# A nanobody against a cupin domain-containing protein

The target was a bacterial cupin domain-containing protein.

Target sequence: MADARVAPDNTPSMDLRGIPFQPTRHHGVAIHFYYSDRERGHAAVMIKMAPGSSYPRHRHKGAEELLILQGGYRDELGEHRAGEFVRYEDGSTHHPVALPGEDCVFFAIAQEGIELL

Starting nanobody, numbered sequentially along the chain: QVKLEESGGGLVQAGGSLRLSCAASERLFRGSSAAWFRQAPGAEREFVAVIFRRGGYTYYADSVKGRFTISRDNAKVTVYLQMNNLKREDTAVYFCAVAKYEKGKKVSRSRLYWGQGTQVTVSS

A model of the two together, with the target as the first chain:
Amino acid sequence: MADARVAPDNTPSMDLRGIPFQPTRHHGVAIHFYYSDRERGHAAVMIKMAPGSSYPRHRHKGAEELLILQGGYRDELGEHRAGEFVRYEDGSTHHPVALPGEDCVFFAIAQEGIELL
Amino acid sequence: QVKLEESGGGLVQAGGSLRLSCAASERLFRGSSAAWFRQAPGAEREFVAVIFRRGGYTYYADSVKGRFTISRDNAKVTVYLQMNNLKREDTAVYFCAVAKYEKGKKVSRSRLYWGQGTQVTVSS
Repeated sequence: MADARVAPDNTPSMDLRGIPFQPTRHHGVAIHFYYSDRERGHAAVMIKMAPGSSYPRHRHKGAEELLILQGGYRDELGEHRAGEFVRYEDGSTHHPVALPGEDCVFFAIAQEGIELL
Repeated sequence: QVKLEESGGGLVQAGGSLRLSCAASERLFRGSSAAWFRQAPGAEREFVAVIFRRGGYTYYADSVKGRFTISRDNAKVTVYLQMNNLKREDTAVYFCAVAKYEKGKKVSRSRLYWGQGTQVTVSS
């Protein structure tokens, strides 16, 4: 039978200083592309949002999966923090705003990108 | 009950290789993403690699990119971390983590489920 589980700290820690973030047109939001397929709209990215910054309300044009590595953000569905996976299904919408404190950094895979609303 | 069992750790010389395994129950494994983290003595736990269930896409911490490979075998219900060209700085307890998503929601959130860890020690 499995032993009583030693529960380590859920918050992941990562040296994020080496990630070559590039600014986007959205103030406080930077991105790094690991992979992009323009024909399918498929992308794998790291996103950094300065505290209090936001990305415009948008619709996901396919599923998007995120792993939050540092900080967090809030949207209509609540707060999402480091150590969490979040999955947005095709057609879902939200308006994410980075929480106060440290930068919000997350890795994301998007299937067909997003549509600004 | 959710079960994750890591194995494959041990003592290895610098430049050597190890393959870590993370066995999960089928209920936890189905529809999940998986990751490896590690924690060196006196340090915070750090991200190593992730494999997302969609398309099997992977991402690695810069410190291990090119040397480590995460993979999954759905038939064996197992996630692997192949670790090559090991360095002294790779010494840590390695943890497997699995994220299980809620069915039927437009947006789902899940915390990582963690195993107990397996020790990797790299020596000269």

Every structure and outcome here came from computation, and none was checked at the bench.

## The CDR3 end of the binder

We began by mutating binder Leu112 to Thr. The starting design had no reliable pose, so we could not say what the leucine touched. The binder with Thr112 was predicted to outbind the start by far, and became the baseline. The threonine hydrogen-bonded to the backbone of target Phe85, probably anchoring the loop as leucine's side chain could not.

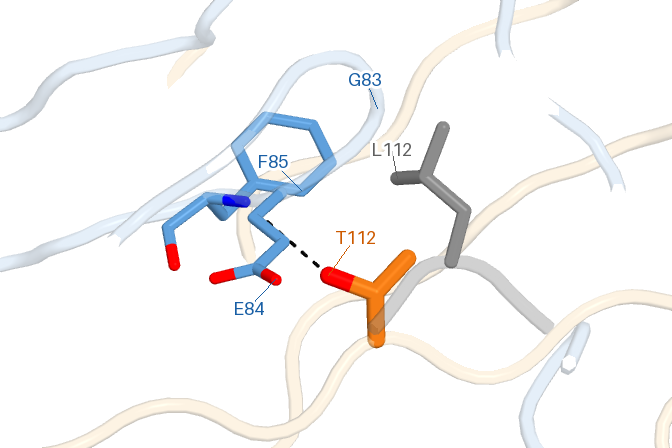
Leu112 to Thr near target Gly83, Glu84 and Phe85, with the old side chain gray, the new one orange and target residues blue. In every panel, a dashed line is a polar contact in that particular model; the text goes by what most predictions agree on, which may be fewer bonds.

Round two changed Thr112, with that backbone bond, to Gln. The computed verdict for binding was impairment, and Thr stayed. Glutamine lay against target Gly83 and Phe85 but bonded to the Gly83 backbone instead, suggesting that a short polar side chain fitted better.

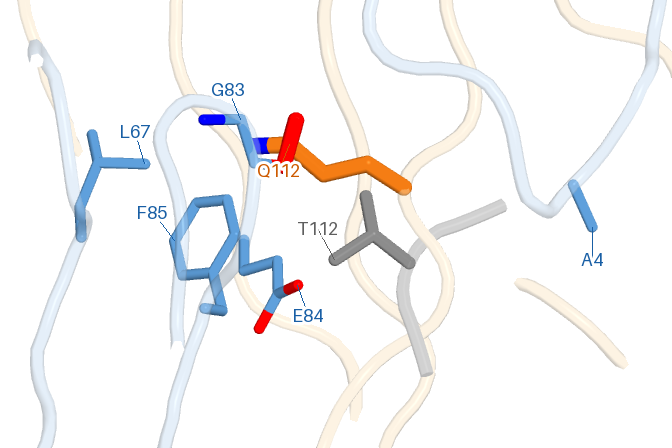
Thr112 to Gln near target Gly83, Glu84 and Phe85.

Next door, binder Tyr113 rested on target Ala4 and Arg5. Introducing Tyr113 to Phe left predicted affinity about unchanged, and we kept Tyr. The phenylalanine found no lasting contact, so the original packing seemed dispensable.

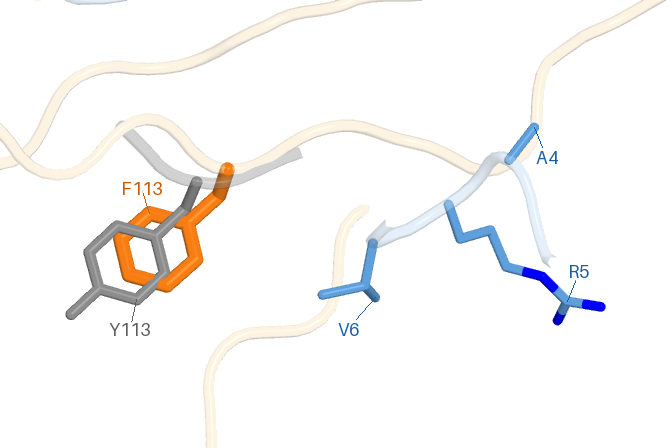
Tyr113 to Phe beside target Ala4, Arg5 and Val6.

## The CDR loops and the target's strands

Round four mutated Phe52 to Met in CDR2. The ring had touched target Glu65, Leu66, Leu67, Phe85, Phe107 and Ile109. Predicted affinity diminished versus the baseline, which stood. Methionine reached only Glu65 and Ile109, and the pose shifted. A flexible chain apparently could not cover this largely hydrophobic patch as a broad ring did.

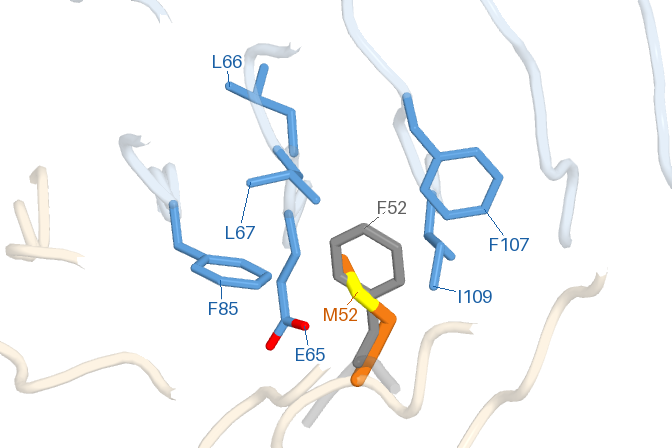
Phe52 to Met among target Glu65, Leu67, Phe85, Phe107 and Ile109.

Round five paired Ser33 to Phe in CDR1 with Arg109 to Gln in CDR3. The serine had hydrogen-bonded to target Glu65 and touched Phe85, while the arginine bonded to the target's Leu77 backbone. As modeled, the pair appeared to impair binding, and we dropped it. In a shifted pose, Phe33 met target Leu67, Phe85, Phe107 and Ile109, and Gln109 bonded to the target's His80, Glu84 and Glu79 backbone. These may not have repaid the bonds lost, though neither mutation could be blamed alone.

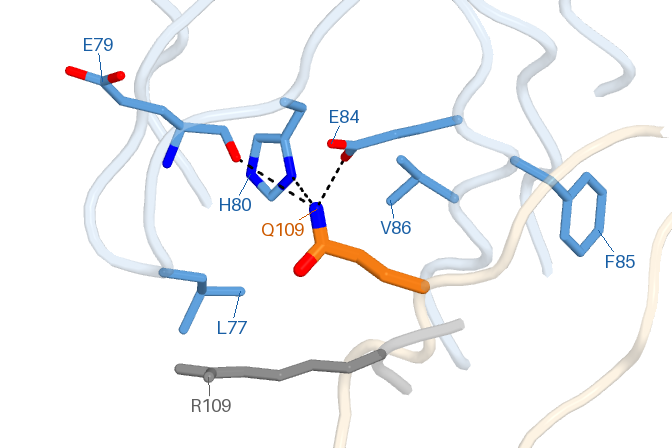
Arg109 to Gln near target Leu77, Glu79, His80 and Glu84.

Round six took Val107 to Thr, where CDR3 leaned on target Leu77 and Tyr88. Next to the baseline, this variant was predicted to bind worse, so Val remained. Threonine kept Leu77 but lost Tyr88. Since the side chains are similar in shape, the likely problem was a hydroxyl in a greasy spot.

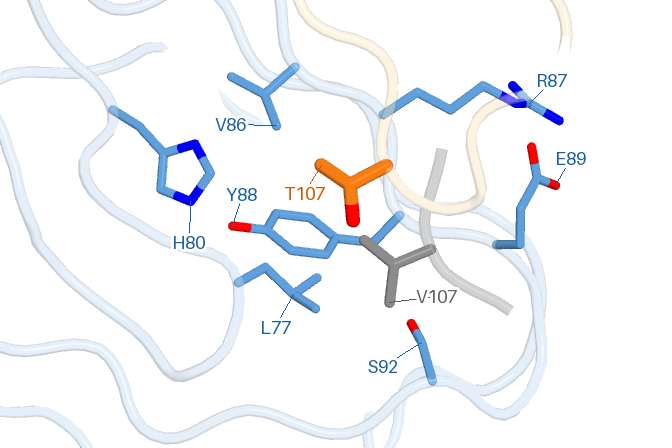
Val107 to Thr near target Leu77 and Tyr88.

## CDR2 near target Tyr34

In round seven we mutated Tyr59 to Ser. The tyrosine had contacted target Met14, Tyr34 and Phe107 and hydrogen-bonded to Tyr34. The binder with Ser59 was predicted to underperform the baseline and was set aside. Serine touched only Phe107, and was probably too small for the space.

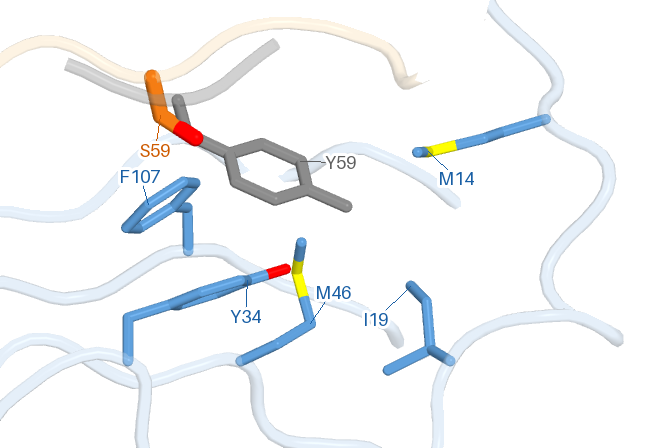
Tyr59 to Ser near target Met14, Tyr34 and Phe107.

Round eight tried Tyr59 to Arg against the same target residues. The modeled verdict was impairment, leaving the baseline in place. Arginine reached target Tyr34 and Phe107, so length alone was not enough. Its charge likely suited these nonpolar surroundings poorly.

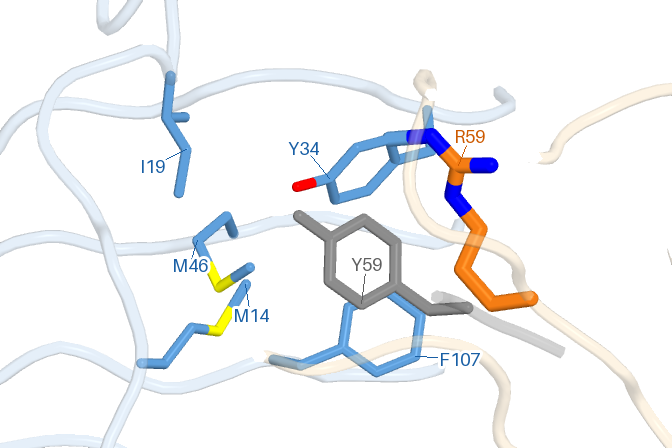
Tyr59 to Arg near target Met14, Tyr34 and Phe107.

## Around target Phe85

Round nine combined Ala35 to Val with Thr112 to Phe. The alanine had just grazed target Leu67 and Phe85, and the threonine held the Phe85 backbone. Introducing both sharply decreased predicted affinity, and neither was kept. The pose moved, Val35 had no stable partner, and Phe112 lay on target Leu67, Gly83 and Phe85, pairing backbones with Gly83. Losing the threonine's bond was a plausible cause, but Val35 may have contributed.

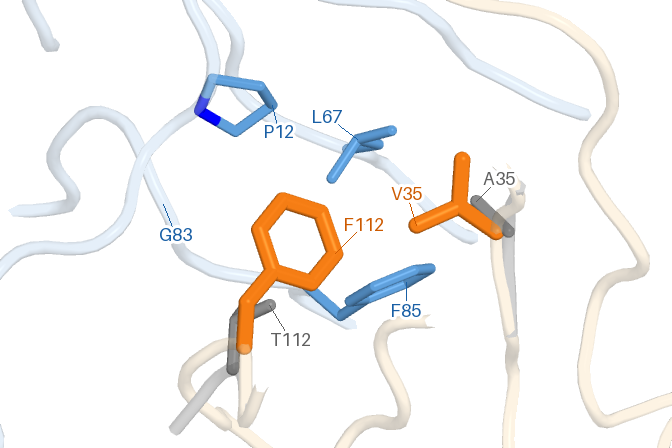
Thr112 to Phe and Ala35 to Val near target Leu67, Gly83 and Phe85, with the old binder superimposed on the new pose.

Round ten made Tyr101 to Pro and Ser110 to Asn, both in CDR3. The tyrosine had touched target Arg87 and hydrogen-bonded to Glu89, while the serine sat against target Phe85 and bonded to its backbone. Computed affinity diminished, so the baseline held. Asn110 stayed on Phe85, now bonding backbone to backbone, but Pro101 lost touch with the target. The missing ring or proline's constraint on the loop might have mattered, although Asn110 could not be cleared.

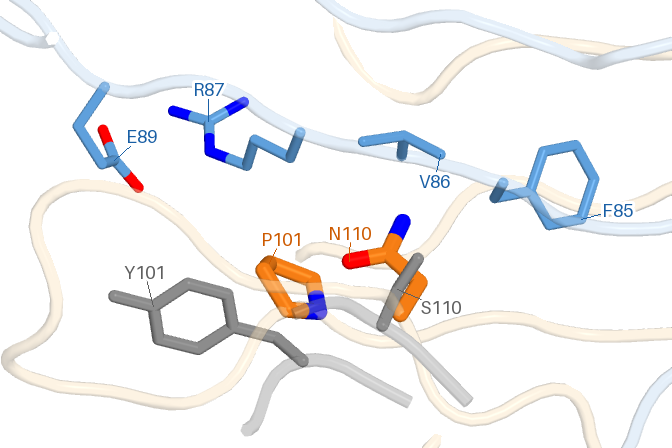
Ser110 to Asn and Tyr101 to Pro near target Phe85, Arg87 and Glu89.

## CDR2 over target Phe107 and Ile109

Round eleven mutated Phe52 to Val, replacing the ring that spanned target Leu67, Phe85, Phe107 and their neighbors. In the model this appeared to impair binding, and Phe stayed. Valine touched only target Ile109, and the pose shifted. As with methionine, being hydrophobic seemed insufficient without the ring's breadth.

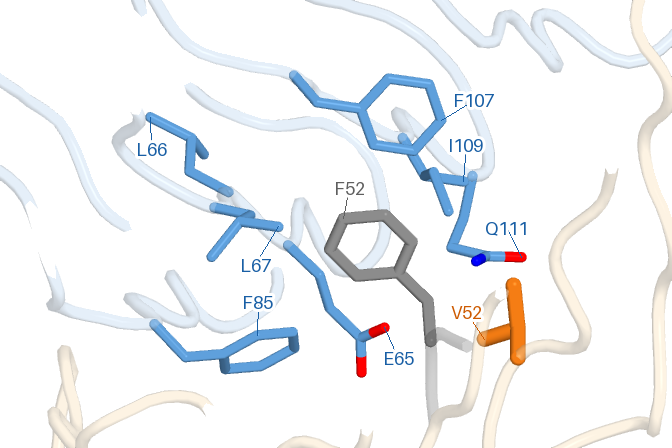
Phe52 to Val among target Leu67, Phe85, Phe107 and Ile109.

Round twelve changed Tyr59 to Met, at the site facing target Met14, Tyr34 and Phe107. Next to the baseline, this variant was predicted to bind better, and we carried it forward. Methionine gave up Met14 and the hydrogen bond, kept Tyr34 and Phe107, and reached target Met46. Considered alongside serine and arginine, this suggested a preference for a long, uncharged, pliable side chain. The binder's N-terminus also gained backbone bonds with the target's Met1 and Ala2.

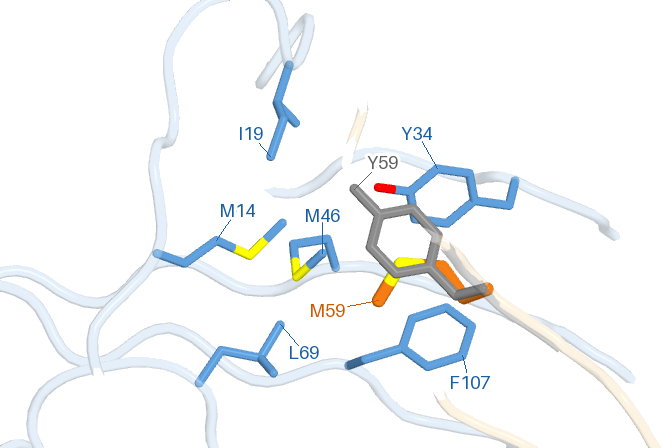
Tyr59 to Met near target Tyr34, Met46 and Phe107.

Round thirteen took Tyr57 to Phe, where the binder rested on target Ile109. The binder with Phe57 roughly matched the baseline in predicted affinity, and we retained Tyr. Phenylalanine kept Ile109 and added target Ala44, so the hydroxyl seemed to matter little.

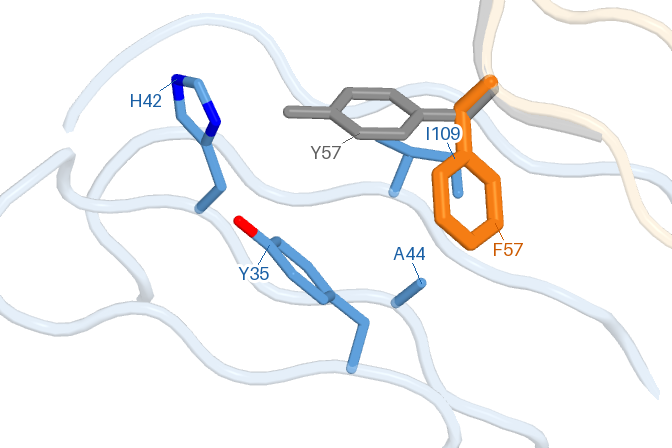
Tyr57 to Phe near target Ala44 and Ile109.

## CDR1

In round fourteen we mutated Ala34 to Met. The alanine had only brushed target Phe85. The predicted verdict was severe impairment, and Ala stayed. Methionine made no persistent target contact, and binder Val2 lost its backbone pairing with target Ala4. Those contacts hardly explained so large a drop, but the bulkier residue may have disturbed the nanobody's own packing.

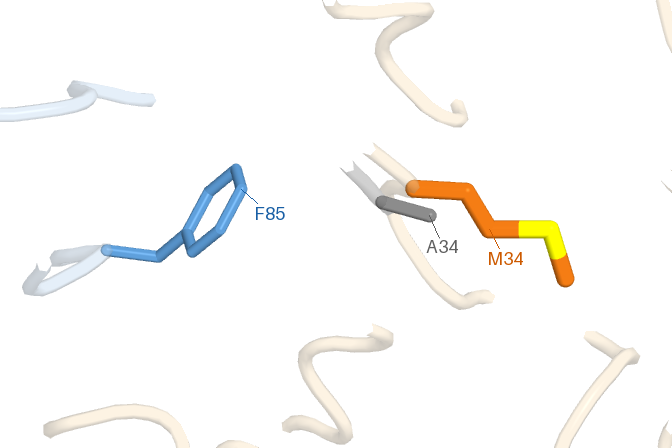
Ala34 to Met beside target Phe85.

Round fifteen tried Ser32 to Tyr, at a position with no regular target partner. Introducing it decreased computed affinity, so we kept Ser. The tyrosine found no partner either. Contacts changed elsewhere, including a new salt bridge from binder Arg53 to target Glu65, but offered no clear explanation.

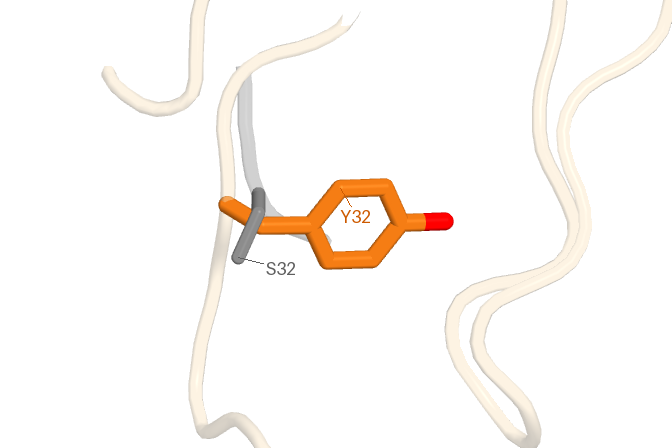
Ser32 to Tyr, with no target residue near enough to draw.

## Around target Arg87

Round sixteen paired Arg54 to Ile in CDR2 with Ala99 to Ser in CDR3. The arginine had touched target Gln111 and sat near the similarly charged target Arg87, while the alanine touched target Phe85. Predicted affinity improved, and both mutations entered the baseline. Ile54 nestled against target Ala63, Glu64, Ile109 and Gln111, and Ser99 stayed on Phe85. Less repulsion and broader packing offered a likely reason, though neither mutation was tested alone.

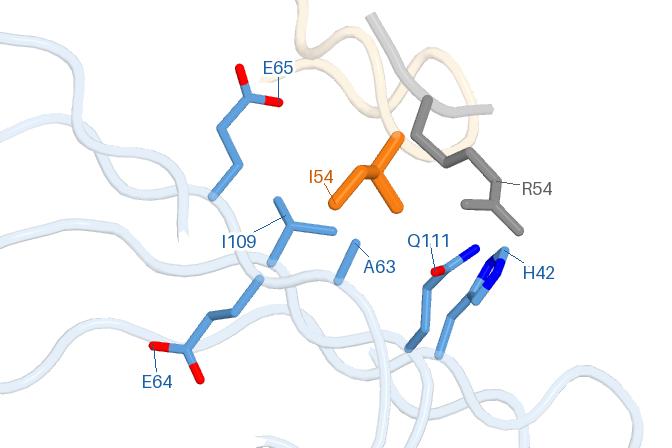
Arg54 to Ile near target Ala63, Glu64, Ile109 and Gln111.

Round seventeen changed Ser99, resting on target Phe85, to Arg. As modeled, it appeared to impair binding, and Ser remained. The arginine touched target Phe85 and Arg87, bringing positive charges together, and binder Tyr101 lost its bond to target Glu89. Repulsion, which neither alanine nor serine would suffer, was the probable cost.

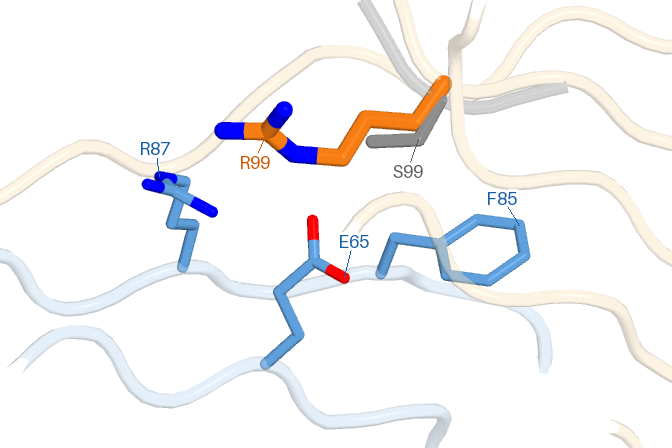
Ser99 to Arg near target Glu65, Phe85 and Arg87.

Round eighteen mutated Tyr101 to Phe. The tyrosine lay against target Arg87 and Glu89 and hydrogen-bonded to the latter. This variant was predicted to bind about as well as the baseline, so Tyr stayed. Phenylalanine kept both neighbors without the bond, suggesting that the hydroxyl added little.

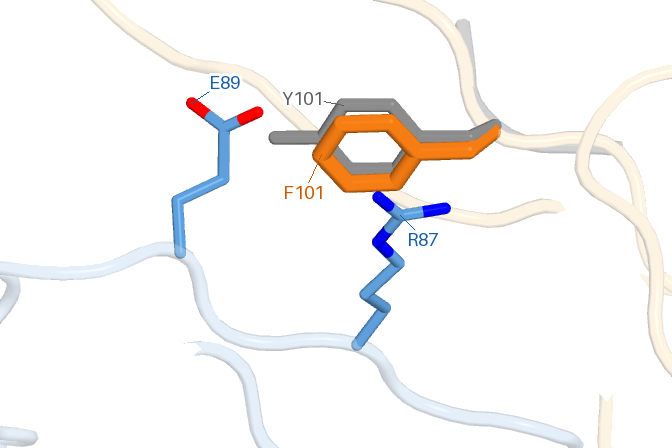
Tyr101 to Phe beside target Arg87 and Glu89.

## The whole interface

The best design came from round sixteen and carried Arg54 to Ile, Tyr59 to Met, Ala99 to Ser and Leu112 to Thr. It had a confidently modeled interface and was predicted to bind far better than the start.

Final sequence: QVKLEESGGGLVQAGGSLRLSCAASERLFRGSSAAWFRQAPGAEREFVAVIFRIGGYTMYADSVKGRFTISRDNAKVTVYLQMNNLKREDTAVYFCAVSKYEKGKKVSRSRTYWGQGTQVTVSS

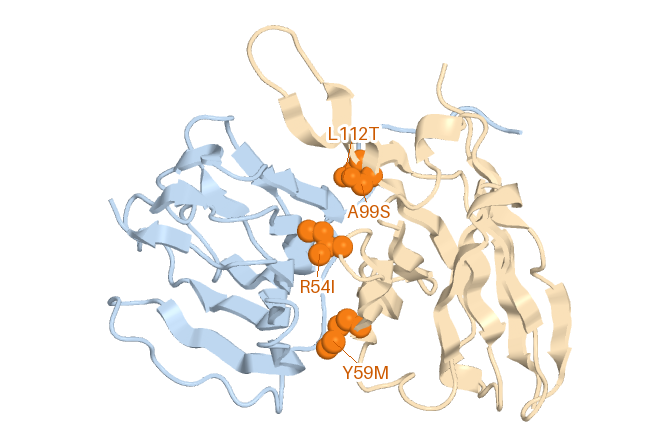
The final complex, with the target pale blue, the binder pale orange and side chains that differ from the start as orange spheres.

So what did this target want? The predictions favored covering its hydrophobic strands, around Leu67, Phe85, Phe107 and Ile109, with a broad aromatic ring at binder position 52. They favored flexible, nonpolar Met at 59, nonpolar Val at 107, and short, polar Thr at 112 to hold the target's Phe85 backbone. Ile54 and Ser99 were favored as a pair, while Tyr and Phe served about equally at 57, 101 and 113. The binder's framework completed the modeled interface, with Val2, Leu4, Arg45, Phe47 and Trp114 making backbone bonds to the target's N-terminal stretch.

The predictions argued against shrinking position 52, putting Ser or Arg at 59, lengthening the side chain at 112, and placing positive charge at 99 beside target Arg87. They also favored keeping CDR1 positions 32 to 35 small, although the evidence at 33 and 35 came only from paired mutations.